# Designing an antibody Fv against an Asp/Glu/hydantoin racemase

This site poses a problem of mixed chemistry. On a largely helical surface of the Proteiniclasticum Asp/Glu/hydantoin racemase, basic and acidic side chains lie among tyrosines and nonpolar residues. A binder has to cover the greasy parts without leaving charges buried and unpaired.

Target sequence (possibly one domain of the protein): MIAVIAGTPTDTQMGVDLLKKYGRTSRGYFVSKTPMEQSLLQVVYPEKLENLVRQVMTEAKTQGAEVLYVYCNSLAAAVDLKKLAEELSLPLITPLMVYEKMGARYQALGVIAANNQSTHGIERAIQTENPAVHVIGTGMLKLVNAVEERLKPEEILSRYQVEALLGFYQNAGCEAVILGCTHFSYFYDALCKCSPLPVIDPGYEMMRMLP

Starting Fv: VH: QVQLQESGPGLVAPSQSLSITCTVSGFSLSLYDVNWVRQPPGKGLEWLGMIDHGGFTRYNSALKSRLSISKDNSKSQVFLKMNSLHTDDTARYYCARVENDFPAYWGQGTTVTVSS VL: DIVLTQSPASLSASVGETVTITCRASGNIKKYFAWYQQKQGKSPQLLVYYASNLADGVPSRFSGSGSGTQYSLKINSLQPDDFGSYYCQHNFGLPTFGGGTKLEIK

The two are predicted to dock like this:
């Protein structure tokens, strides 16, 4: 059984739905009830957040989890997930593993994320294994909002000119673009149909790392 | 069970184009990357290129101008095309499914001879 | 492009011996590295991935090691079925294969 771990019920369900789309059975576990509660835990109560993540991972193991699938960048940044997974003797898959691999594969990458702070964090992660990788990051909070509003994928791409942004990355020399927000899996298939360069979704890449 | 099978023309004249079809079964092309690799007679392996699950390609830098890889997920087929053939392109051509970042499940290969 | 230099180009050995094949990369490939076996007339078979992980069904007498720019494949207690060609491959940037090592019965 695959344990999908994320910050909120919405994010967790998106990860479960992604795996189900590709025939993988999983169970969702979340550390907070709302985005506001998750933000509070990360900023004000980081020790409480670590304990909650440990509790969630332990519950998942008790319920038969064989692998931890962390569908959340911010949990990986705020908590030493590797240490907790080692305590439980469970395999761990995180978005950081994808970013490291992309840095090994490519020399220039575009990154679309919720905001510029997120693009900076992803850039650092890409450059951990290959400091020479050139990264062009773009924060687009309105894409997150459009996914939350359940606009049709094609409408999101048209309204916010995402295809034109990918054209810019290509002309600037990027070899691929990373969807640096878990919400963006929602429009991945639609984006691949019109993208001039490879599109990398960490959720899909993490799914392919599952046993 | 995972299977890949290459089908190609056998004999092709220099300066013409080569087309090889890789037919797959036991897995979905929408989930897995496929590599193309060739082996000239008595020589080593040469990576030609790949197509990922999303349909994007990468190519051997020396051959990039002559190669095209595409696929049809609904037909479970991956296609290799190479233009402007030389006698040096004589080789056994393989397709392979990637596992853990490396080609792990290989077809039997198909031999293409480039000769006048 | 990173070039892999594989050595030796050929090697003669007897059944029961232990052999080591090496592969040197022109740049650091961070263990994005694999070994393949190819028996005469057959397709390549993946033996080792990520430098040291045995692929499914590969006997434990095979082992891979290395990091950075230097990698090795060790075959303990050679069996008749182990003779053939061996290739290294990296997947750091654009993938390339080494030139191969032909392992022959002495």
């Amino acid at each position: 059984m695959i344990a999908v771990i994320a910050g909120t019920p919405t994010d967790t369900q998106m990860g479960v739905d992604l795996l189900k789309k590709y025939g993988r059975t999983s169970r969702g576990y979340f550390v907070s009830k709302t985005p506001m509660e998750q933000s509070l835990l990360q900023v004000v109560y980081p020790e409480k957040l670590e304990n909650l993540v440990r509790q969630v991972m332990t519950e998942a193991k008790t319920q038969g989890a064989e692998v931890l699938y962390v569908y959340c960048n911010s949990l990986a940044a705020a908590v030493d997930l590797k240490k907790l997974a080692e305590e439980l003797s469970l395999p761990l898959i995180t978005p950081l593993m994808v970013y490291e691999k992309m840095g090994a594969r490519y020399q220039a990458l575009g990154v679309i994320a919720a905001n510029n702070q997120s693009t900076h964090g992803i850039e650092r992660a890409i450059q951990t294994e290959n400091p020479a990788v050139h990264v062009i990051g773009t924060g687009m909070l309105k894409l997150v909002n459009a996914v939350e509003e359940r606009l049709k994928p094609e409408e999101i791409l048209s309204r916010y000119q995402v295809e034109a942004l990918l054209g810019f990355y290509q002309n600037a020399g990027c070899e691929a673009v990373i969807l640096g927000c878990t919400h963006f899996s929602y429009f991945y298939d639609a984006l691949c149909k019109c993208s001039p360069l490879p599109v990398i979704d960490p959720g899909y890449e993490m799914m392919r790392m599952l046993p | 069970q995972v299977q890949l099978q290459e089908s190609g023309p056998g004999l092709v004249a220099p300066s013409q184009s080569l087309s090889i079809t890789c037919t797959v079964s036991g897995f979905s092309l929408s989930l897995y990357d496929v590599n193309w690799v060739r082996q000239p007679p008595g020589k080593g392996l040469e990576w030609l290129g790949m197509i990922d699950h999303g349909g994007f390609t990468r190519y051997n830098s020396a051959l990039k101008s002559r190669l095209s890889i595409s696929k049809d997920n609904s037909k479970s087929q991956v296609f290799l095309k190479m233009n402007s053939l030389h006698t040096d392109d004589t080789a056994r051509y393989y397709c392979a499914r990637v596992e853990n970042d490396f080609p792990a499940y290989w077809g039997q290969g198909t031999t293409v001879t480039v000769s006048s | 492009d990173i070039v892999l230099t594989q050595s030796p180009a050929s090697l003669s050995a007897s059944v029961g011996e232990t052999v080591t094949i090496t592969c040197r990369a022109s740049g650091n490939i961070k263990k994005y590295f694999a070994w393949y076996q190819q028996k005469q007339g057959k397709s390549p078979q993946l033996l080792v991935y990520y430098a040291s992980n045995l692929a499914d069904g590969v006997p434990s007498r095979f082992s891979g090691s290395g990091s950075g720019t230097q990698y090795s494949l060790k075959i303990n207690s050679l069996q008749p079925d182990d003779f053939g060609s061996y290739y290294c491959q990296h997947n750091f940037g654009l993938p390339t294969f080494g030139g191969g090592t032909k392992l022959e019965i002495k």

Numbering runs sequentially along each chain. All structures and binding outcomes here are computational predictions, and none has been measured. Each variant is built on and compared with the reference, the best design so far, initially the starting Fv.

## The light chain near target A104

VL Y32R gives a large predicted loss. The original tyrosine, in CDR-L1, packs against target K101 and A104, whereas the arginine variant cannot be placed reliably. Trading a ring for a positive charge beside a lysine is a plausible cause.

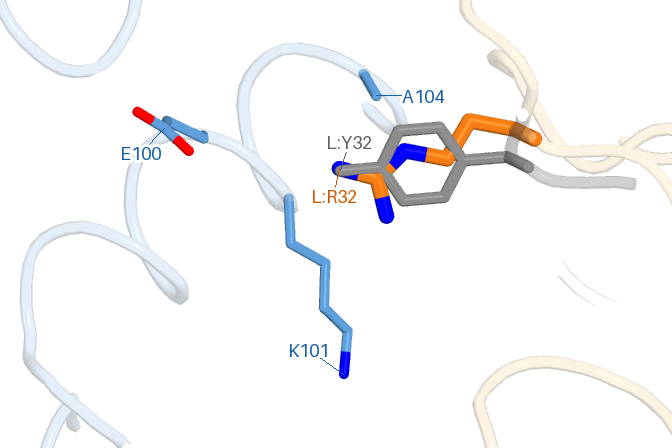
VL Y32R is shown near target E100, K101 and A104, with the old side chain gray, the new one orange and target residues blue. Here and below, any dashes link polar atoms that lie close in one sampled model; the text counts only contacts that most of the models share.

With VL F92L/G93K, the predicted loss is also large. In CDR-L3, F92 rests on target A104 and N130, and G93 makes a backbone-to-backbone hydrogen bond with A104. The variant has no dependable binding geometry, and the two substitutions cannot be judged separately here.

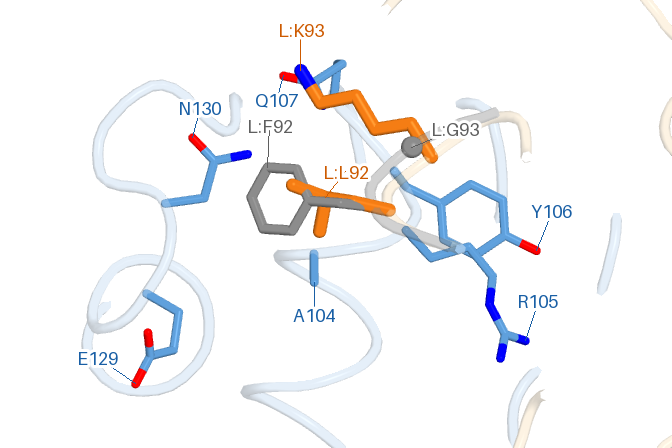
VL F92L/G93K is overlaid on the earlier pose near target A104, R105 and N130.

## CDR-H2 and the light-chain loops

VH G54K brings a large predicted gain. The glycine in CDR-H2 only grazes target Y188, but lysine lies along Y188 and C192 and forms a salt bridge with D189. Its hydrocarbon stem and charged tip seem to serve one need each, outweighing the lost packing of VH H53 on target R208. This variant becomes the reference.

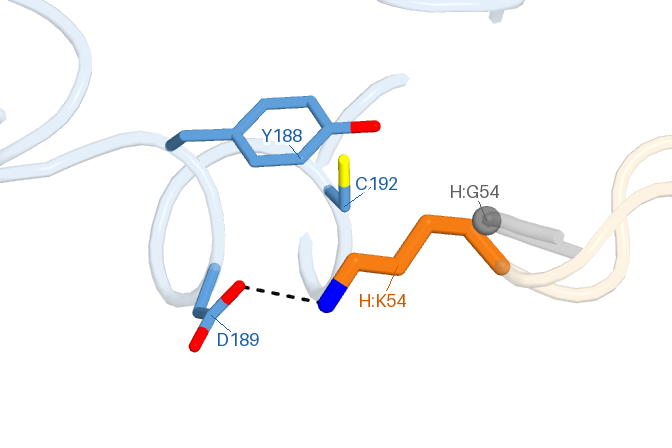
VH G54K is shown with target Y188, D189 and C192.

VL F92L alone produces a large predicted loss. Leucine still touches target A104 but no longer N130. Since both side chains are hydrophobic, the broad, flat shape of the ring may be what matters.

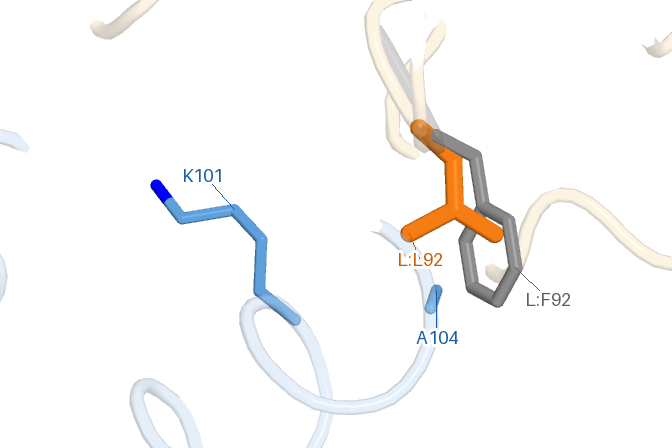
VL F92L is shown near target K101 and A104, with the old binder overlaid on the new pose.

A large predicted loss follows VL K30R/N91D. K30 packs on target E129 and pairs with its charge, while arginine forms salt bridges with both E100 and E129. N91 hardly meets target R105, while aspartate pairs with K101 and R105. These added contacts do not explain the result, though charged groups do pay a price for shedding water.

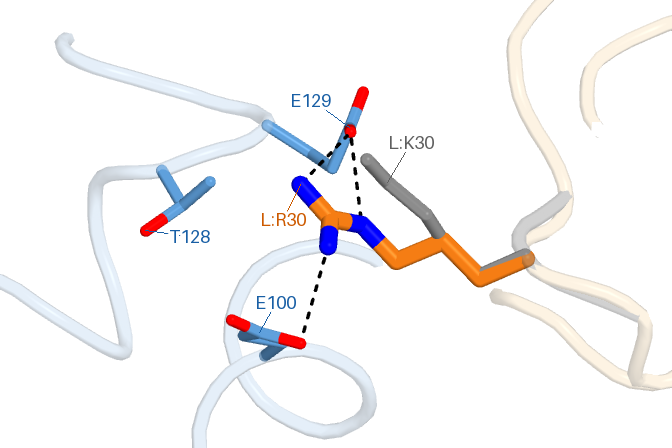
VL K30R is shown with target E100, T128 and E129, with the old binder overlaid on the new pose.

VH K54R with VL G93A leads to a large predicted loss. No reliable complex emerges to show whether the lysine's contacts with target Y188, D189 and C192, or the glycine's bond to A104, survive. Arginine keeps the charge but has a broader tip, and alanine restricts the backbone, so either could be responsible.

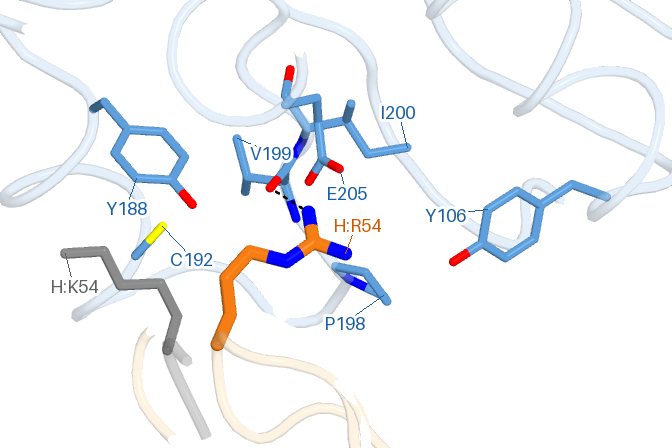
VH K54R is shown with target residues including Y188, C192 and V199.

## The aromatic contacts of both chains

VH L31I with VL F92Y yields a predicted gain. In CDR-H1, isoleucine gives up leucine's packing on target Y22 but keeps the backbone hydrogen bond to Y204. The new tyrosine stays on target A104 and leaves N130, so that contact appears dispensable. Elsewhere, VH Y32 settles on target R208 and VH H53 hydrogen-bonds to Y204, while VH D33 loses its salt bridge with R208. Neither substitution can take sole credit, and both enter the reference.

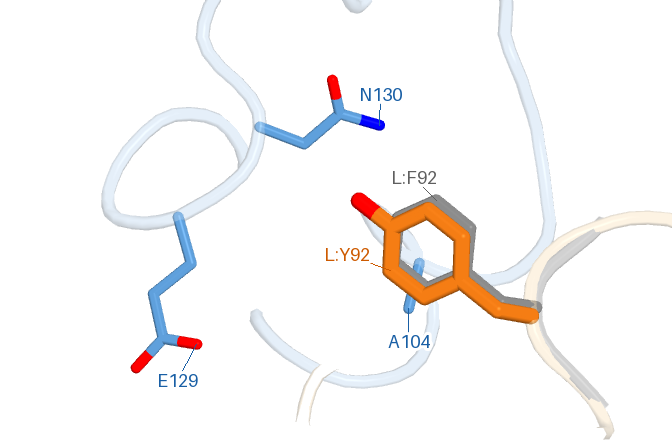
VL F92Y is shown with target A104, E129 and N130.

For VH H53W with VL G93W, the prediction is a large loss. Histidine hydrogen-bonds to target Y188 and Y204, whereas tryptophan only packs, against Y22, Y188, Y204 and R208. VL W93 keeps the backbone bond to target A104 and spreads over R105, Y106 and Q107. VH I31 also loses its bond to Y204, so the extra bulk may fail to repay the missing hydrogen bonds.

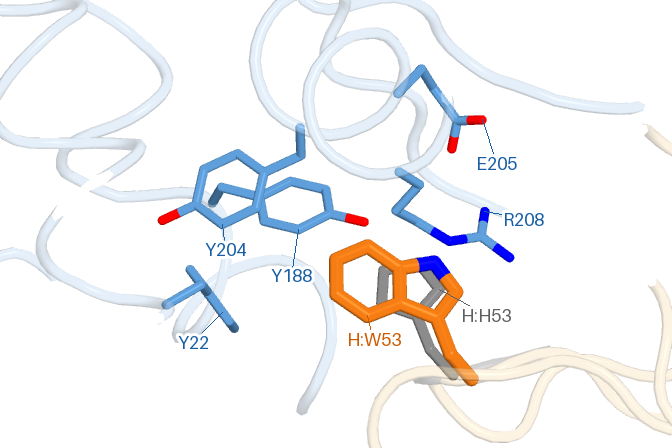
VH H53W is shown with target Y22, Y188, Y204 and R208.

VL Y32F, which removes just a hydroxyl, gives a predicted loss. The ring shifts from target K101 and A104 to M97 and K101, and VH D101 loses its salt bridge with target R105. The hydroxyl may help position the ring, although no hydrogen bond from it is evident.

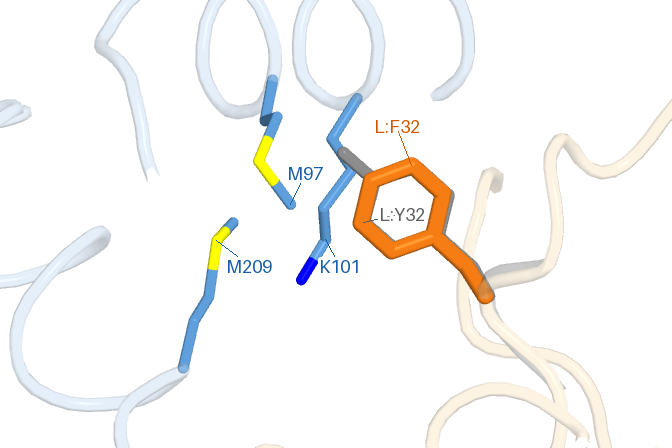
VL Y32F is shown near target M97, K101 and M209, with the old binder overlaid on the new pose.

On the current reference, VL Y32R again causes a large predicted loss. Tyrosine's packing on target K101 and A104 gives way to an uncertain complex, suggesting that the intervening substitutions do not offset the mismatch.

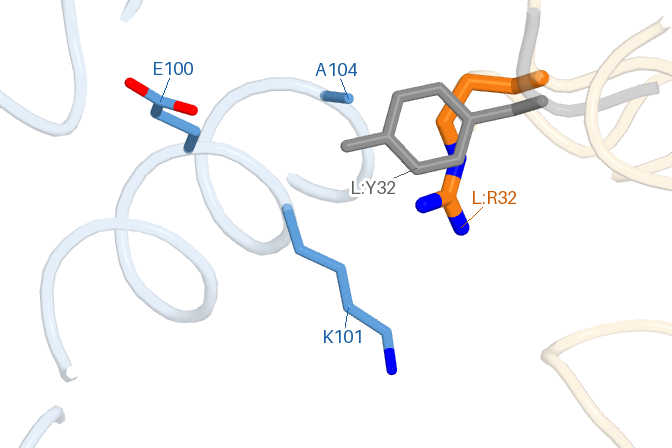
VL Y32R is shown with target E100, K101 and A104.

## The heavy-chain loops

Reversing a charge with VH K54E results in a large predicted loss. Lysine packs on target Y188 and C192 and pairs with D189, but the glutamate variant finds no convincing placement. Repulsion from D189 is the likely reason.

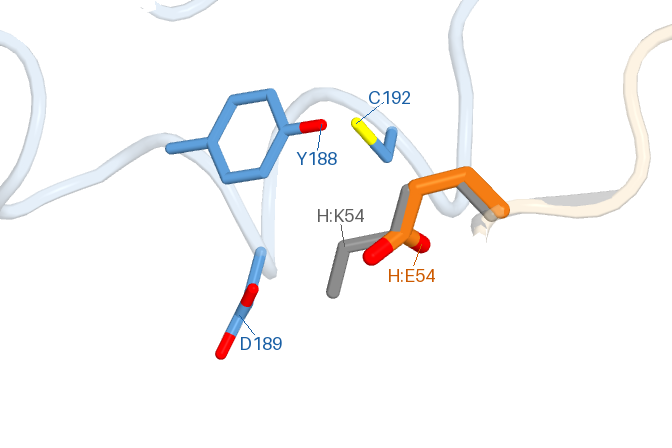
VH K54E is shown with target Y188, D189 and C192.

VH F102W delivers a predicted gain. Neither ring at this CDR-H3 position makes lasting contact with the target, though VL Y32 now packs on target E129. The effect is presumably indirect, perhaps through the way the loops support each other. The reference now includes W102.

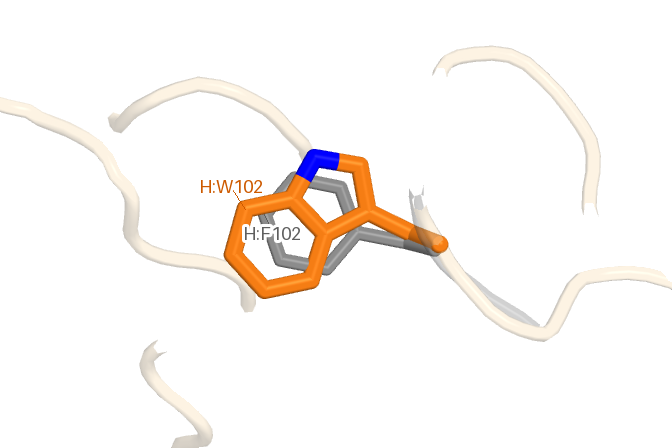
VH F102W is shown, with no target residue close enough to draw.

A predicted loss comes with VH D33Y. The CDR-H1 aspartate only brushes target Y204, while tyrosine packs on Y204 and R208 and hydrogen-bonds to E205. Other contacts form too, but VH Y32, R58 and D101 lose their packing on target R208, R105 and K101, respectively. The larger residue may win its contacts at the expense of its neighbors.

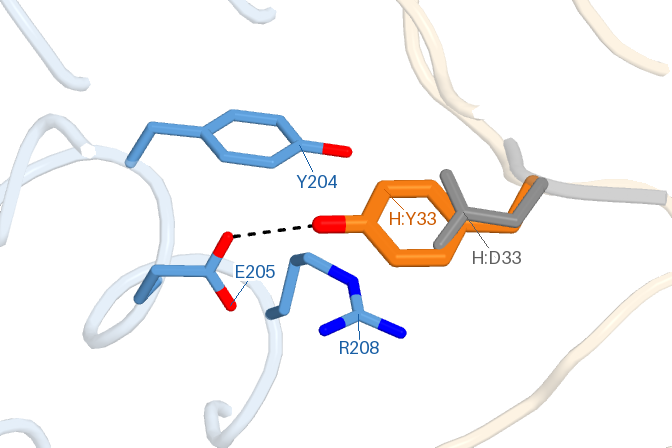
VH D33Y is shown with target Y204, E205 and R208.

## Around target E129 and D189

VL Y32M shows a large predicted loss. Tyrosine covers target A104 and E129, but methionine reaches only A104. Hydrogen bonds from VH R58 to the backbone of target R105, and from VL Y92 to that of E129, also disappear. A flexible chain seems a poor substitute for a rigid ring here.

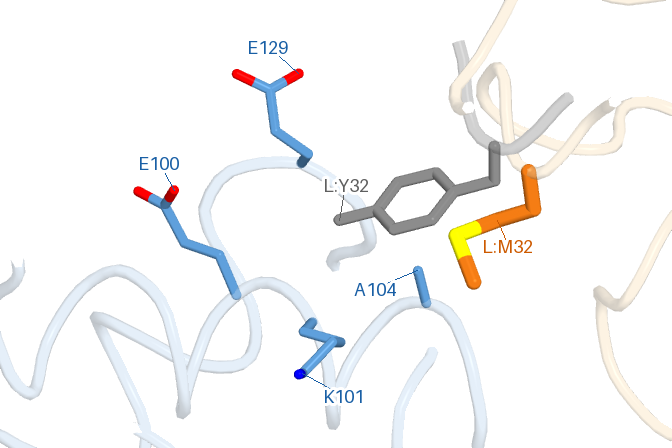
VL Y32M is shown with target E100, K101, A104 and E129.

Combining VH K54E with VL Y92D gives a large predicted loss and no trustworthy geometry. The pair removes the lysine that meets target D189 and the ring that rests on A104 and bonds to the E129 backbone. K54E is unfavorable by itself, so the effect of Y92D remains unknown.

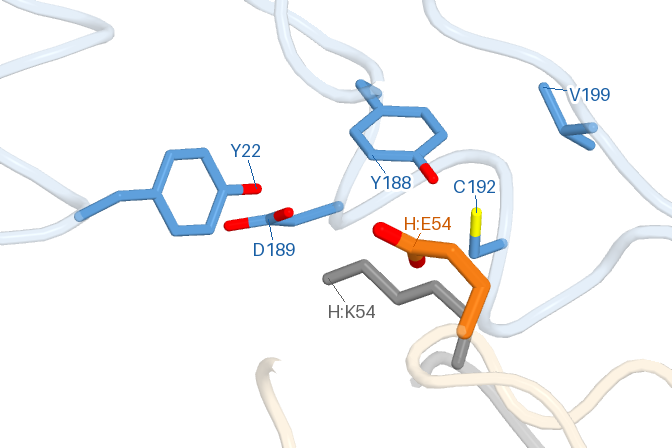
VH K54E is overlaid on the earlier pose near target Y188, D189 and C192.

## What this target wants

The best design carries VH L31I/G54K/F102W and VL F92Y. Its interface is confidently modelled and represents a large predicted gain over the start.

Final Fv: VH: QVQLQESGPGLVAPSQSLSITCTVSGFSLSIYDVNWVRQPPGKGLEWLGMIDHKGFTRYNSALKSRLSISKDNSKSQVFLKMNSLHTDDTARYYCARVENDWPAYWGQGTTVTVSS VL: DIVLTQSPASLSASVGETVTITCRASGNIKKYFAWYQQKQGKSPQLLVYYASNLADGVPSRFSGSGSGTQYSLKINSLQPDDFGSYYCQHNYGLPTFGGGTKLEIK

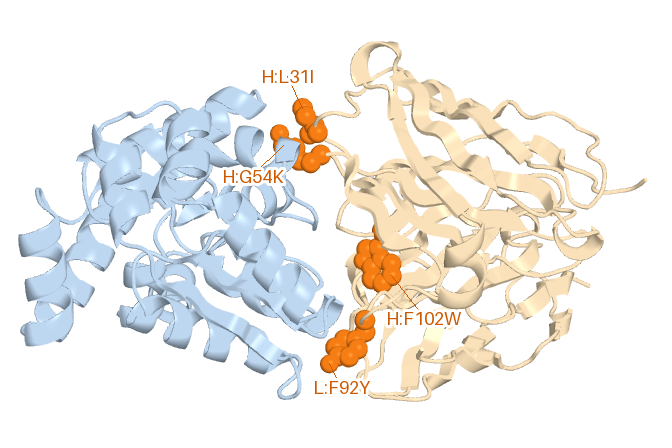
The final complex has the target in pale blue, the binder in pale orange and the substituted side chains as orange spheres.

The predictions favor lysine at VH 54, spanning target Y188 and C192 to reach D189. They favor tyrosine at VL 32 and an aromatic ring at VL 92, both against target A104, with tryptophan at VH 102 in a supporting role.

Three contacts are retained without being tested by substitution: VH F56 on the target's C192, S195 and L197–V199 patch, VH R58 on target R105, and VH D101 pairing with target K101 and R105. VH H53, VL K30 and VL G93 supply hydrogen bonds and seem worth keeping, though they are changed only alongside other residues.

The predictions disfavor an acid at VH 54, tyrosine at VH 33, leucine at VL 92, and arginine, methionine or phenylalanine at VL 32. Extra packing or salt bridges alone do not ensure a predicted gain, so judge each new contact together with what it displaces.